Mutating a nanobody against a ChsH2 OB-fold domain

A surface that mixes acidic and basic side chains poses an awkward chemical problem. A binder must displace water from charged groups and offer them new partners, yet a charge that suits one patch may repel the next. The target here, a ChsH2 C-terminal OB-fold domain-containing protein from Actinomycetota, presented such a surface across its strands and loops. Every structure and binding outcome described here was computed, not measured.

The target sequence was: MPDPRPQVDTSEGPLVVGVKCRSCRHPMATPRPVCAACGGQVEEAGFGPTGTVYASTVVRIAVGDRTPPYALAYVDLDDGPRILAHVAGAEVSAPAVESRVRLLAPRDGDVVVEVVA

The starting nanobody was: EVQLVESGGRLVRTGGSLRLSCAASGDTFSISALGWFRQAPGKEREVVAEISRRTDRTWHADFVKGRFTISRDNAKNTVYLQMNSLKPEDTAVYYCAASIRLGGNEWQLHWGQGTQVTVSS

Folding the sequences together gives this model.
């Protein structure tokens, strides 16, 4: 099964690698052959490293092979898509909405962010 | 509402230089990125360059690489396109466009009226 998670390239700093439409500029967090919004041609694009927390929560029930508690956030990347990320260092409390975050290297294929002071 | 006003388009000779400006006004906090598109007669509108509002990242299409440079002045909510080494095939109407995030992770482009660039032999 293909991995549905966004891929993070760390070679020149952490960026989500997806595509952006050449016509409507719709950003997409994962590779696609055509734009999901308008059907136009796409180009490879990197997004981040910074963004803003849209929503967050602490997961307290074991699901799969992840050990609770851990924090998840929907993050609006500054010039990119909304992504789901783990929040490093926030395992017992989720960051507030509107918190500024930055991407880190991925952990076990998961997208990871940290709060920026 | 966002309003975009382009300026600076004119007739220039091959090899010449030109700087386009795009002033943004209105609800500019909703803008995620500003960019330039162009449309030559009989051709589809194509993206030329784009700059993020919050980061320093820029992007340029391969056909202008090394010749055009996008930049911005955040204090004036203005984006520039410096166009060097102009060729006749750069002749087009150049449009400023703003990428706006809507609720629910939807995106919309808002367009300026365009400015004509003509490159003579």
């Amino acid at each position: 099964m293909p991995d549905p998670r966004p891929q993070v390239d760390t070679s020149e700093g952490p960026l989500v690698v997806g595509v952006k439409c050449r016509s409507c500029r719709h950003p997409m967090a994962t590779p696609r052959p055509v734009c999901a919004a308008c059907g136009g041609q796409v180009e490879e694009a990197g997004f981040g490293p910074t963004g803003t927390v849209y929503a967050s929560t602490v997961v307290r029930i074991a699901v799969g092979d992840r050990t609770p508690p851990y924090a998840l956030a929907y993050v609006d990347l500054d010039d990119g898509p909304r992504i789901l990320a783990h929040v490093a260092g926030a395992e017992v409390s989720a960051p507030a909405v509107e918190s500024r975050v930055r991407l880190l290297a991925p952990r076990d294929g998961d997208v990871v962010v940290e709060v920026v002071a | 509402e966002v309003q975009l006003v382009e300026s600076g388009g004119r007739l220039v000779r091959t090899g010449g230089s030109l700087r386009l400006s795009c002033a943004a006004s209105g609800d500019t906090f909703s803008i995620s990125a500003l960019g330039w598109f162009r449309q030559a007669p009989g051709k589809e509108r194509e993206v030329v360059a784009e700059i993020s509002r919050r980061t320093d990242r820029t992007w340029h299409a391969d056909f202008v690489k090394g010749r055009f440079t996008i930049s911005r002045d955040n204090a004036k909510n203005t984006v520039y396109l410096q166009m060097n080494s102009l060729k006749p095939e750069d002749t087009a109407v150049y449009y400023c466009a703003a990428s706006i995030r809507l609720g629910g992770n939807e995106w919309q482009l808002h367009w300026g009226q365009g400015t004509q660039v003509t490159v003579s032999s």

Numbering runs sequentially along each chain and follows no antibody scheme. Mutations always refer to the binder. A script chose them and applied each set to the working design, meaning the best design up to that point.

In the starting model, the binder's CDR2 loop set E50 against target K20 and R25, and R57 against target G46, G48 and D79. From CDR3, R101 paired with target D76, while W107 and L109 lay along target residues 24 to 27. CDR1 and the framework added further contacts.

The first variant, S52N+R54N+W59Y+L109S, was predicted to hurt binding badly. In the working design, CDR2 residues S52, R54 and W59 rested against target D79, D78 and E43, respectively, and L109 covered target C24 and R25. The variant could not be placed reliably, so its contacts were unknown. Smaller side chains at 59 and 109 may have given up useful packing.

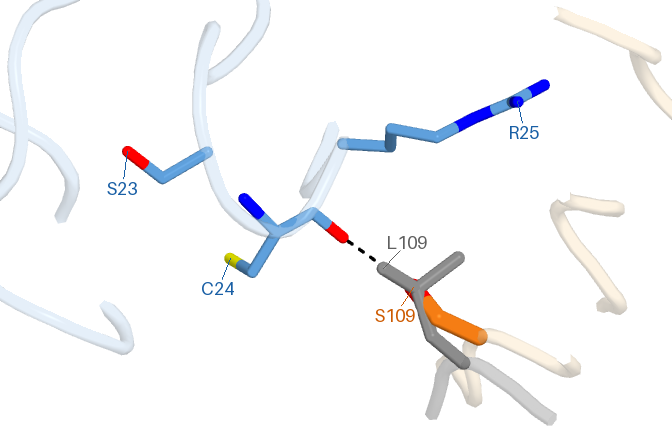
L109S is shown near target S23, C24 and R25, with the old side chain gray, the new one orange and target residues blue. These views use one predicted model apiece and draw its polar contacts as dashes; a bond that most other predictions lack is treated as absent in the text.

Carrying S32G+S52T+W59P+G104S, the modelled complex appeared less stable than that of the working design. T52 still lay against target D79 and S104 gained packing on target R82, but G32 lost the serine's hydrogen bond to the target D78 backbone. P59 no longer reached target E43, and elsewhere contacts with target R22 and H26 were lost. Proline offers little surface and constrains the backbone, making it a plausible contributor.

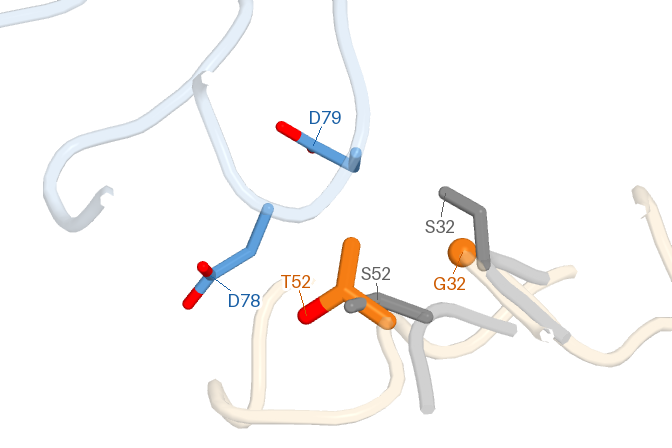
S32G and S52T are shown with target D78 and D79.

For F29S+A33D+T55S+E106D, the predicted effect on binding was neutral. In CDR1, A33 had only grazed target K20, whereas D33 formed a salt bridge with it. S55 lost the threonine's marginal contacts, and positions 29 and 106 had no steady partner before or after. The new ion pair may have only repaid the cost of shedding water. The starting sequence remained the working design.

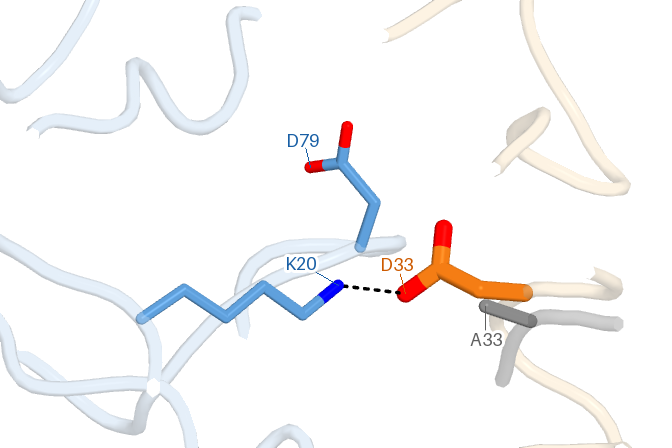
A33D is shown with target K20 and D79.

The prediction for R57Y+W107F came down to much poorer binding. R57 had touched target L15, hydrogen-bonded to the backbone of target G46 and G48, and paired with target D79, while W107 had covered target H26, P27 and G80. No dependable arrangement emerged for the variant. Tyrosine lacks arginine's charge and its fan of hydrogen-bond donors, a possible explanation, although the two mutations were not separated.

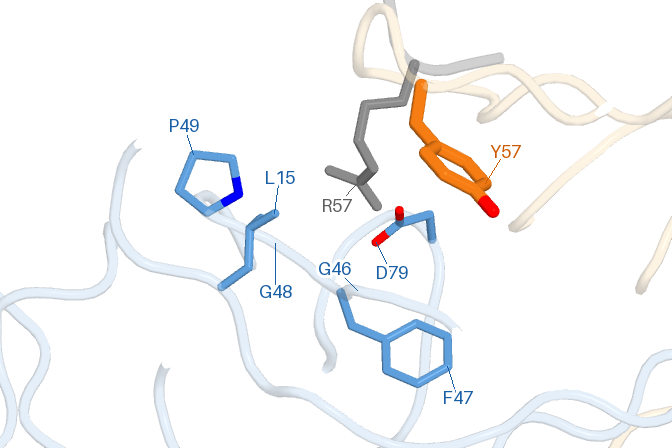
R57Y is shown with target L15, G46, G48 and D79.

When S32A+R53H was computed against the working design, the outcome was positive for binding. A32 in CDR1 gave up the hydrogen bond to the target D78 backbone and only brushed target D78 and D79. Position 53 in CDR2 made no lasting contact as either arginine or histidine. The contacts therefore did not explain the gain. Both mutations entered the working design.

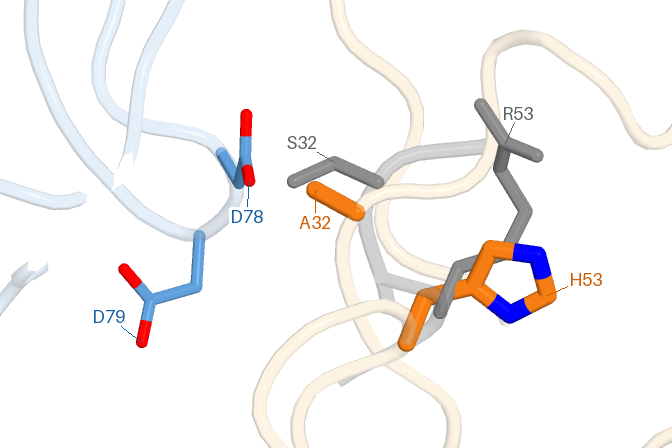
S32A and R53H are shown with target D78 and D79.

The A33S+S52G+S99L+W107F change was predicted to help binding. In CDR3, L99 packed against target R25, which serine had scarcely reached, and F107 kept the contacts with target H26 and P27 while losing target G80. S33 stayed at the fringe of target K20, and binder V47 lost touch with target R22. G52 drew back from target D79 as binder A32 settled against it.

Leucine can cover the hydrocarbon stem of an arginine, which may have contributed, but the credit belonged to the set, and all four mutations were kept. The tolerance of F107 here also pointed toward R57Y as the likelier problem in the earlier pair.

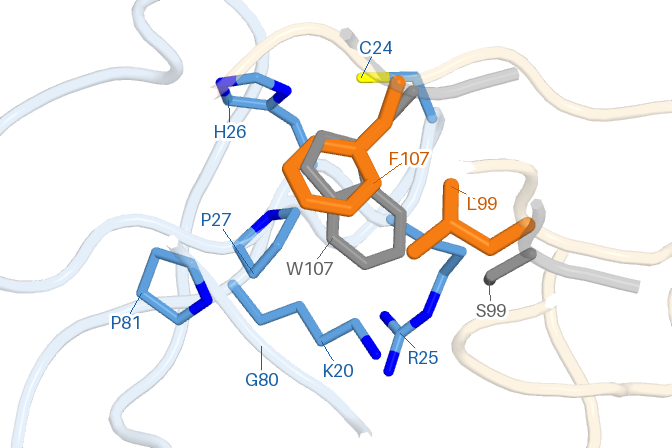
W107F and S99L are shown with target R25, H26, P27 and G80.

With L34M+D56G+E106D+L109W, the predicted complex looked more stable than the working design's. L109 had simply rested on target C24 and R25. W109 kept the packing on R25 and hydrogen-bonded to the C24 backbone, as tryptophan's ring NH allows and leucine's side chain does not. M34, G56 and D106 had no steady target partners.

Nearby contacts shifted too. Binder E50 and W59 gained packing on target R25 as F37 and L99 lost it, binder V47 met target S23, and binder R57 left target L15. W109 offered the most direct explanation, though it was not tested alone. All four mutations were carried forward.

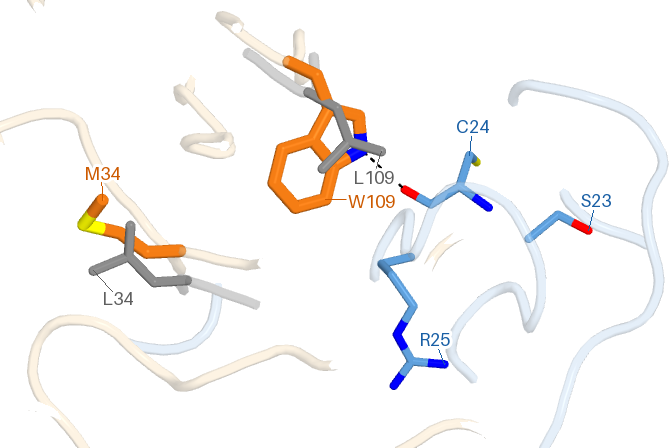
L109W and L34M are shown with target S23, C24 and R25.

S33G+E50R was evaluated next, and the prediction was strongly unfavorable. S33 had made only glancing contact, but E50 had formed salt bridges with target K20 and R25. The variant had no trustworthy placement. Arginine at 50 would put a positive charge beside those basic residues, probably turning attraction into repulsion.

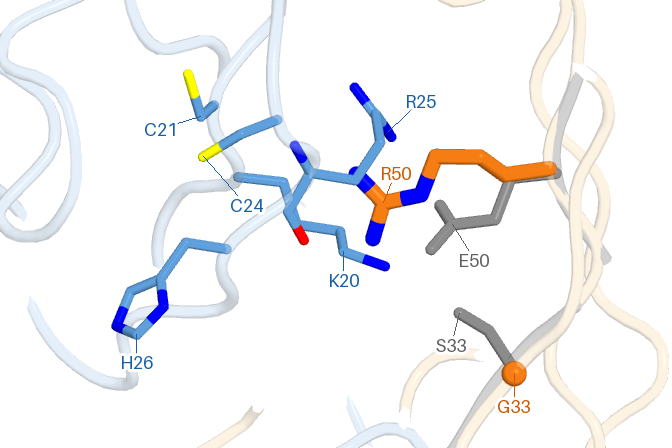
E50R and S33G are laid onto the earlier design's pose, with target K20, R25 and H26.

The computed verdict on R54N+W59E+N105Y+W109Y was far poorer binding. R54 had leaned on target D78, W59 had engaged target R25 and E43, and W109 had bonded to target C24. N105 in CDR3 had hydrogen-bonded to target H26 and the target R82 backbone. The new contacts could not be established. Glutamate at 59 might have been repelled by target E43, and tyrosine might have fitted poorly in the asparagine's place.

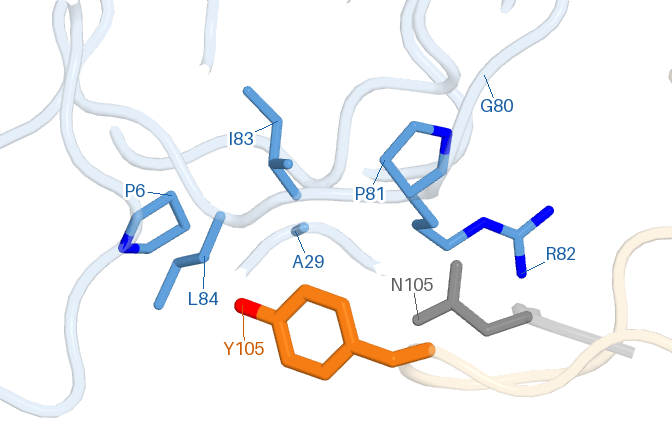
N105Y is shown with target P81, R82 and I83.

Compared with the working design, S33Q+R54W+R57N+G104W came out strongly negative for predicted binding. New contacts did form: Q33 and the W54 backbone hydrogen-bonded to target D79, and W104 reached target Y74 and L84. However, N57 lost the arginine's bonds to target G46 and G48, and binder W59 parted from target E43. Asparagine was probably too short to replace arginine, and the added contacts apparently did not compensate.

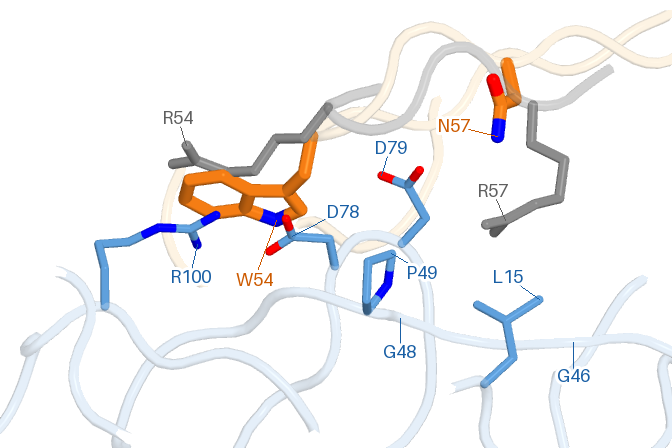
R54W and R57N are shown with target G46, G48, D78 and D79.

The A32R+E50Q+R54K+R101P change greatly weakened modelled binding, leaving no reliable complex to inspect. A32 and R54 had lain against target D79 and D78. Glutamine at 50 removed the charge facing target K20 and R25, while proline at 101 removed the partner of target D76 in a residue that had also bonded to the target G80 backbone. Losing charge pairing in both CDR2 and CDR3 was a likely cause.

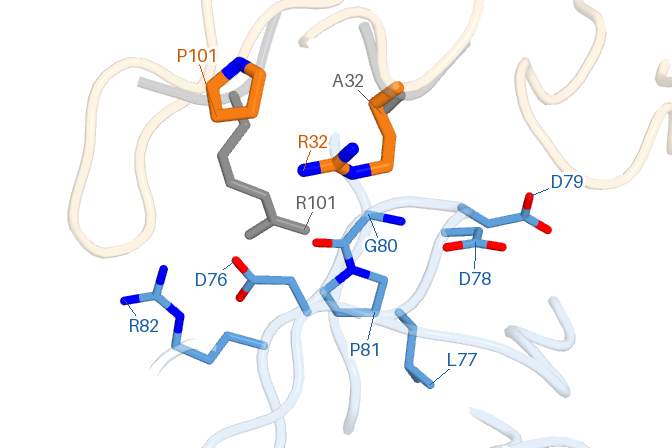
A32R and R101P are laid onto the earlier design's pose, with target D76, D79 and G80.

Carrying E50K+W59L, the complex was predicted to be far less stable, and its geometry was uncertain. Lysine, like arginine earlier, reversed the charge facing target K20 and R25. Leucine's side chain could not reproduce the hydrogen bond from W59 to target E43, and it offered less surface to target R25. Either mutation could have been costly.

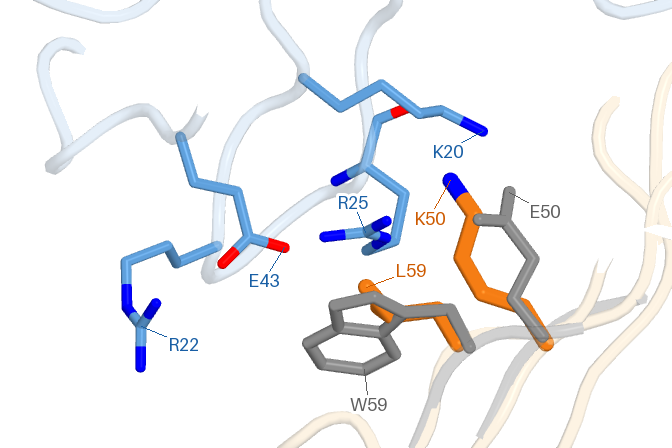
E50K and W59L are laid onto the earlier design's pose, with target K20, R25 and E43.

For T55Y+L99N+R101L+G104E, the computed effect on binding was strongly unfavorable. T55 had nestled against target D78 and hydrogen-bonded to target D79, whereas Y55 lay on target P49 instead. L101 lost the salt bridge to target D76 and the bond to target G80, and binder N105 lost its bond to target H26. N99 and E104 made little or no contact. Nonpolar packing seemed a poor exchange for these polar links.

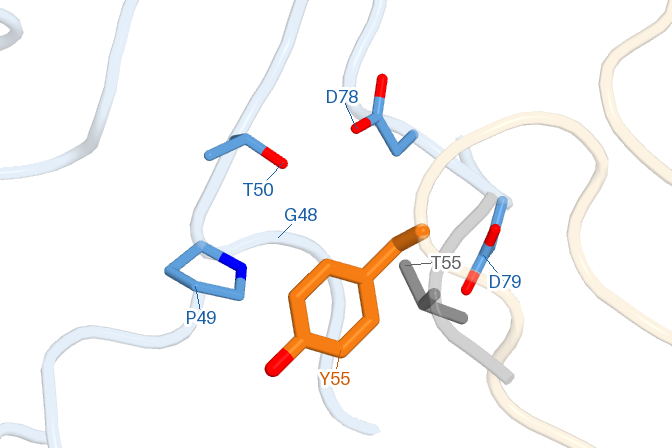
T55Y is shown with target P49, D78 and D79.

The result for R54Y+R57Q+N105D+F107Y was much poorer predicted binding. Y54 replaced a like-charge approach to target R100 with a hydrogen bond, and Y107 bonded to the target R82 backbone. Yet Q57 lost its hold on target G46 and G48, and D105 moved from target H26, P81 and R82 to target M28 and A29. Binder W59 and D62 also let go of target E43 and R22. Attractive local gains thus came with a rearranged interface, which may have outweighed them.

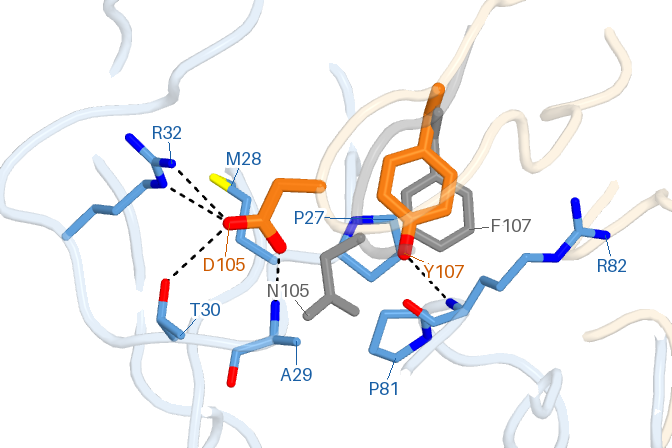
F107Y and N105D are shown with target P27, M28, A29 and R82, with the old binder laid onto the new pose.

The R54K+R57Y+L99W+F107Y change was predicted to hurt binding severely. K54 remained near the like charge of target R100, W99 spread over target R25 to P27, and Y107 bonded to the target G80 backbone. Y57 traded the bonds to target G46 and G48 for a bond to target K20 and packing on target D79, while binder N105 lost its bond to target H26. The recurring loss at position 57 suggested that those particular backbone bonds mattered.

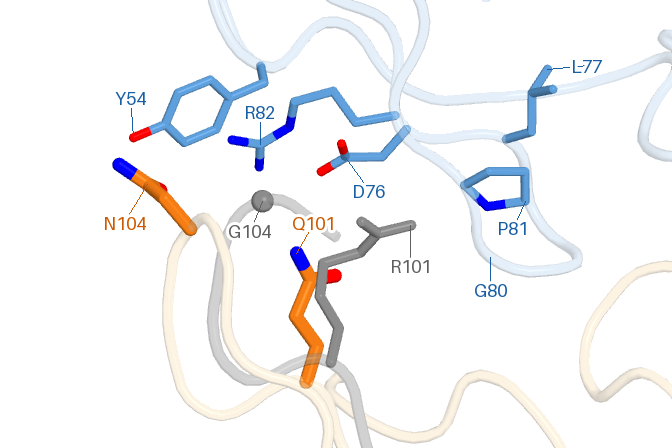
R101Q and G104N are laid onto the earlier design's pose, with target D76, G80 and R82.

That variant came just after S33Q+E50Q+R101Q+G104N, which was computed against the same working design and was strongly negative for binding. S33 and G104 had been peripheral, but E50 and R101 had held salt bridges to target K20, R25 and D76. No convincing placement was found. Glutamine can hydrogen-bond but is uncharged, so polarity alone seemed insufficient at one or both positions.

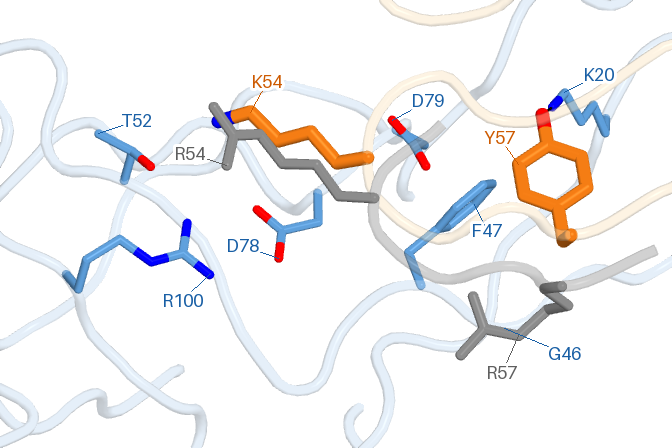
R54K and R57Y are shown with target K20, G46, D79 and R100.

With R101Q+N105W, the modelled complex appeared far less stable, and the binder had no well-defined position. Glutamine removed the charge paired with target D76, while tryptophan put a large ring where a small amide had fitted against target P81 and R82. E50 was intact, suggesting that its salt bridges could not make up for these CDR3 changes.

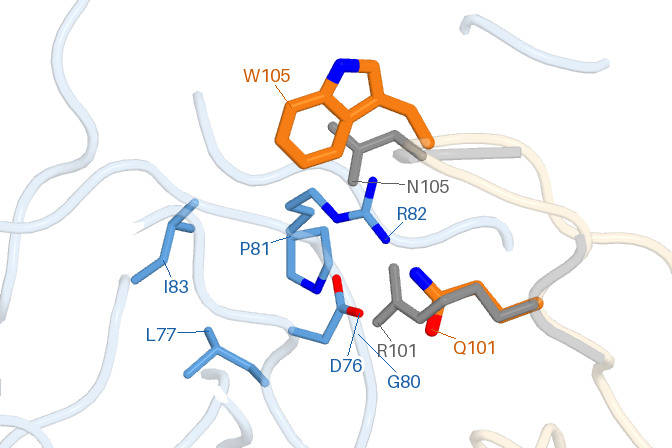
N105W and R101Q are shown with target D76, G80, P81 and R82.

The best design overall was therefore the seventh variant, which had accumulated S32A+A33S+L34M+S52G+R53H+D56G+S99L+E106D+W107F+L109W. It was predicted to bind far better than the start, and its interface was modelled with confidence.

Its sequence was: EVQLVESGGRLVRTGGSLRLSCAASGDTFSIASMGWFRQAPGKEREVVAEIGHRTGRTWHADFVKGRFTISRDNAKNTVYLQMNSLKPEDTAVYYCAALIRLGGNDFQWHWGQGTQVTVSS

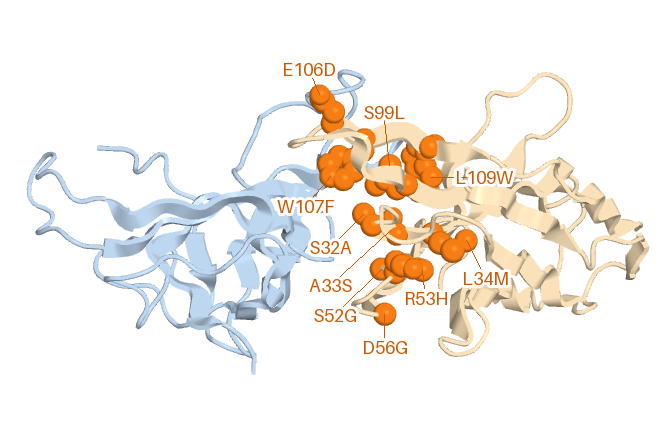
The whole final complex is shown with the target pale blue, the binder pale orange and side chains that differ from the start as orange spheres.

The predictions favored a binder with an acid at 50 facing target K20 and R25, arginine at 57 reaching the backbone of target G46 and G48, and arginine at 101 paired with target D76. Around these, they favored side chains that both packed and hydrogen-bonded: T55 at target D79, W59 at target R25 and E43, N105 at target R82, and W109 at target C24 and R25. Small residues at 32 and 52, leucine at 99 and phenylalanine at 107, over target P27, accompanied the gains.

The predictions disfavored reversing or neutralizing the charge at 50, replacing the arginine at 57 or 101, shrinking W59 or substituting N105, even where fresh contacts appeared elsewhere. Variants that replaced binder R54 also fared poorly despite its nearness to target R100, but each disturbed another of these positions too. Because mutations always came in groups, all of these preferences remained inferences from recurring patterns.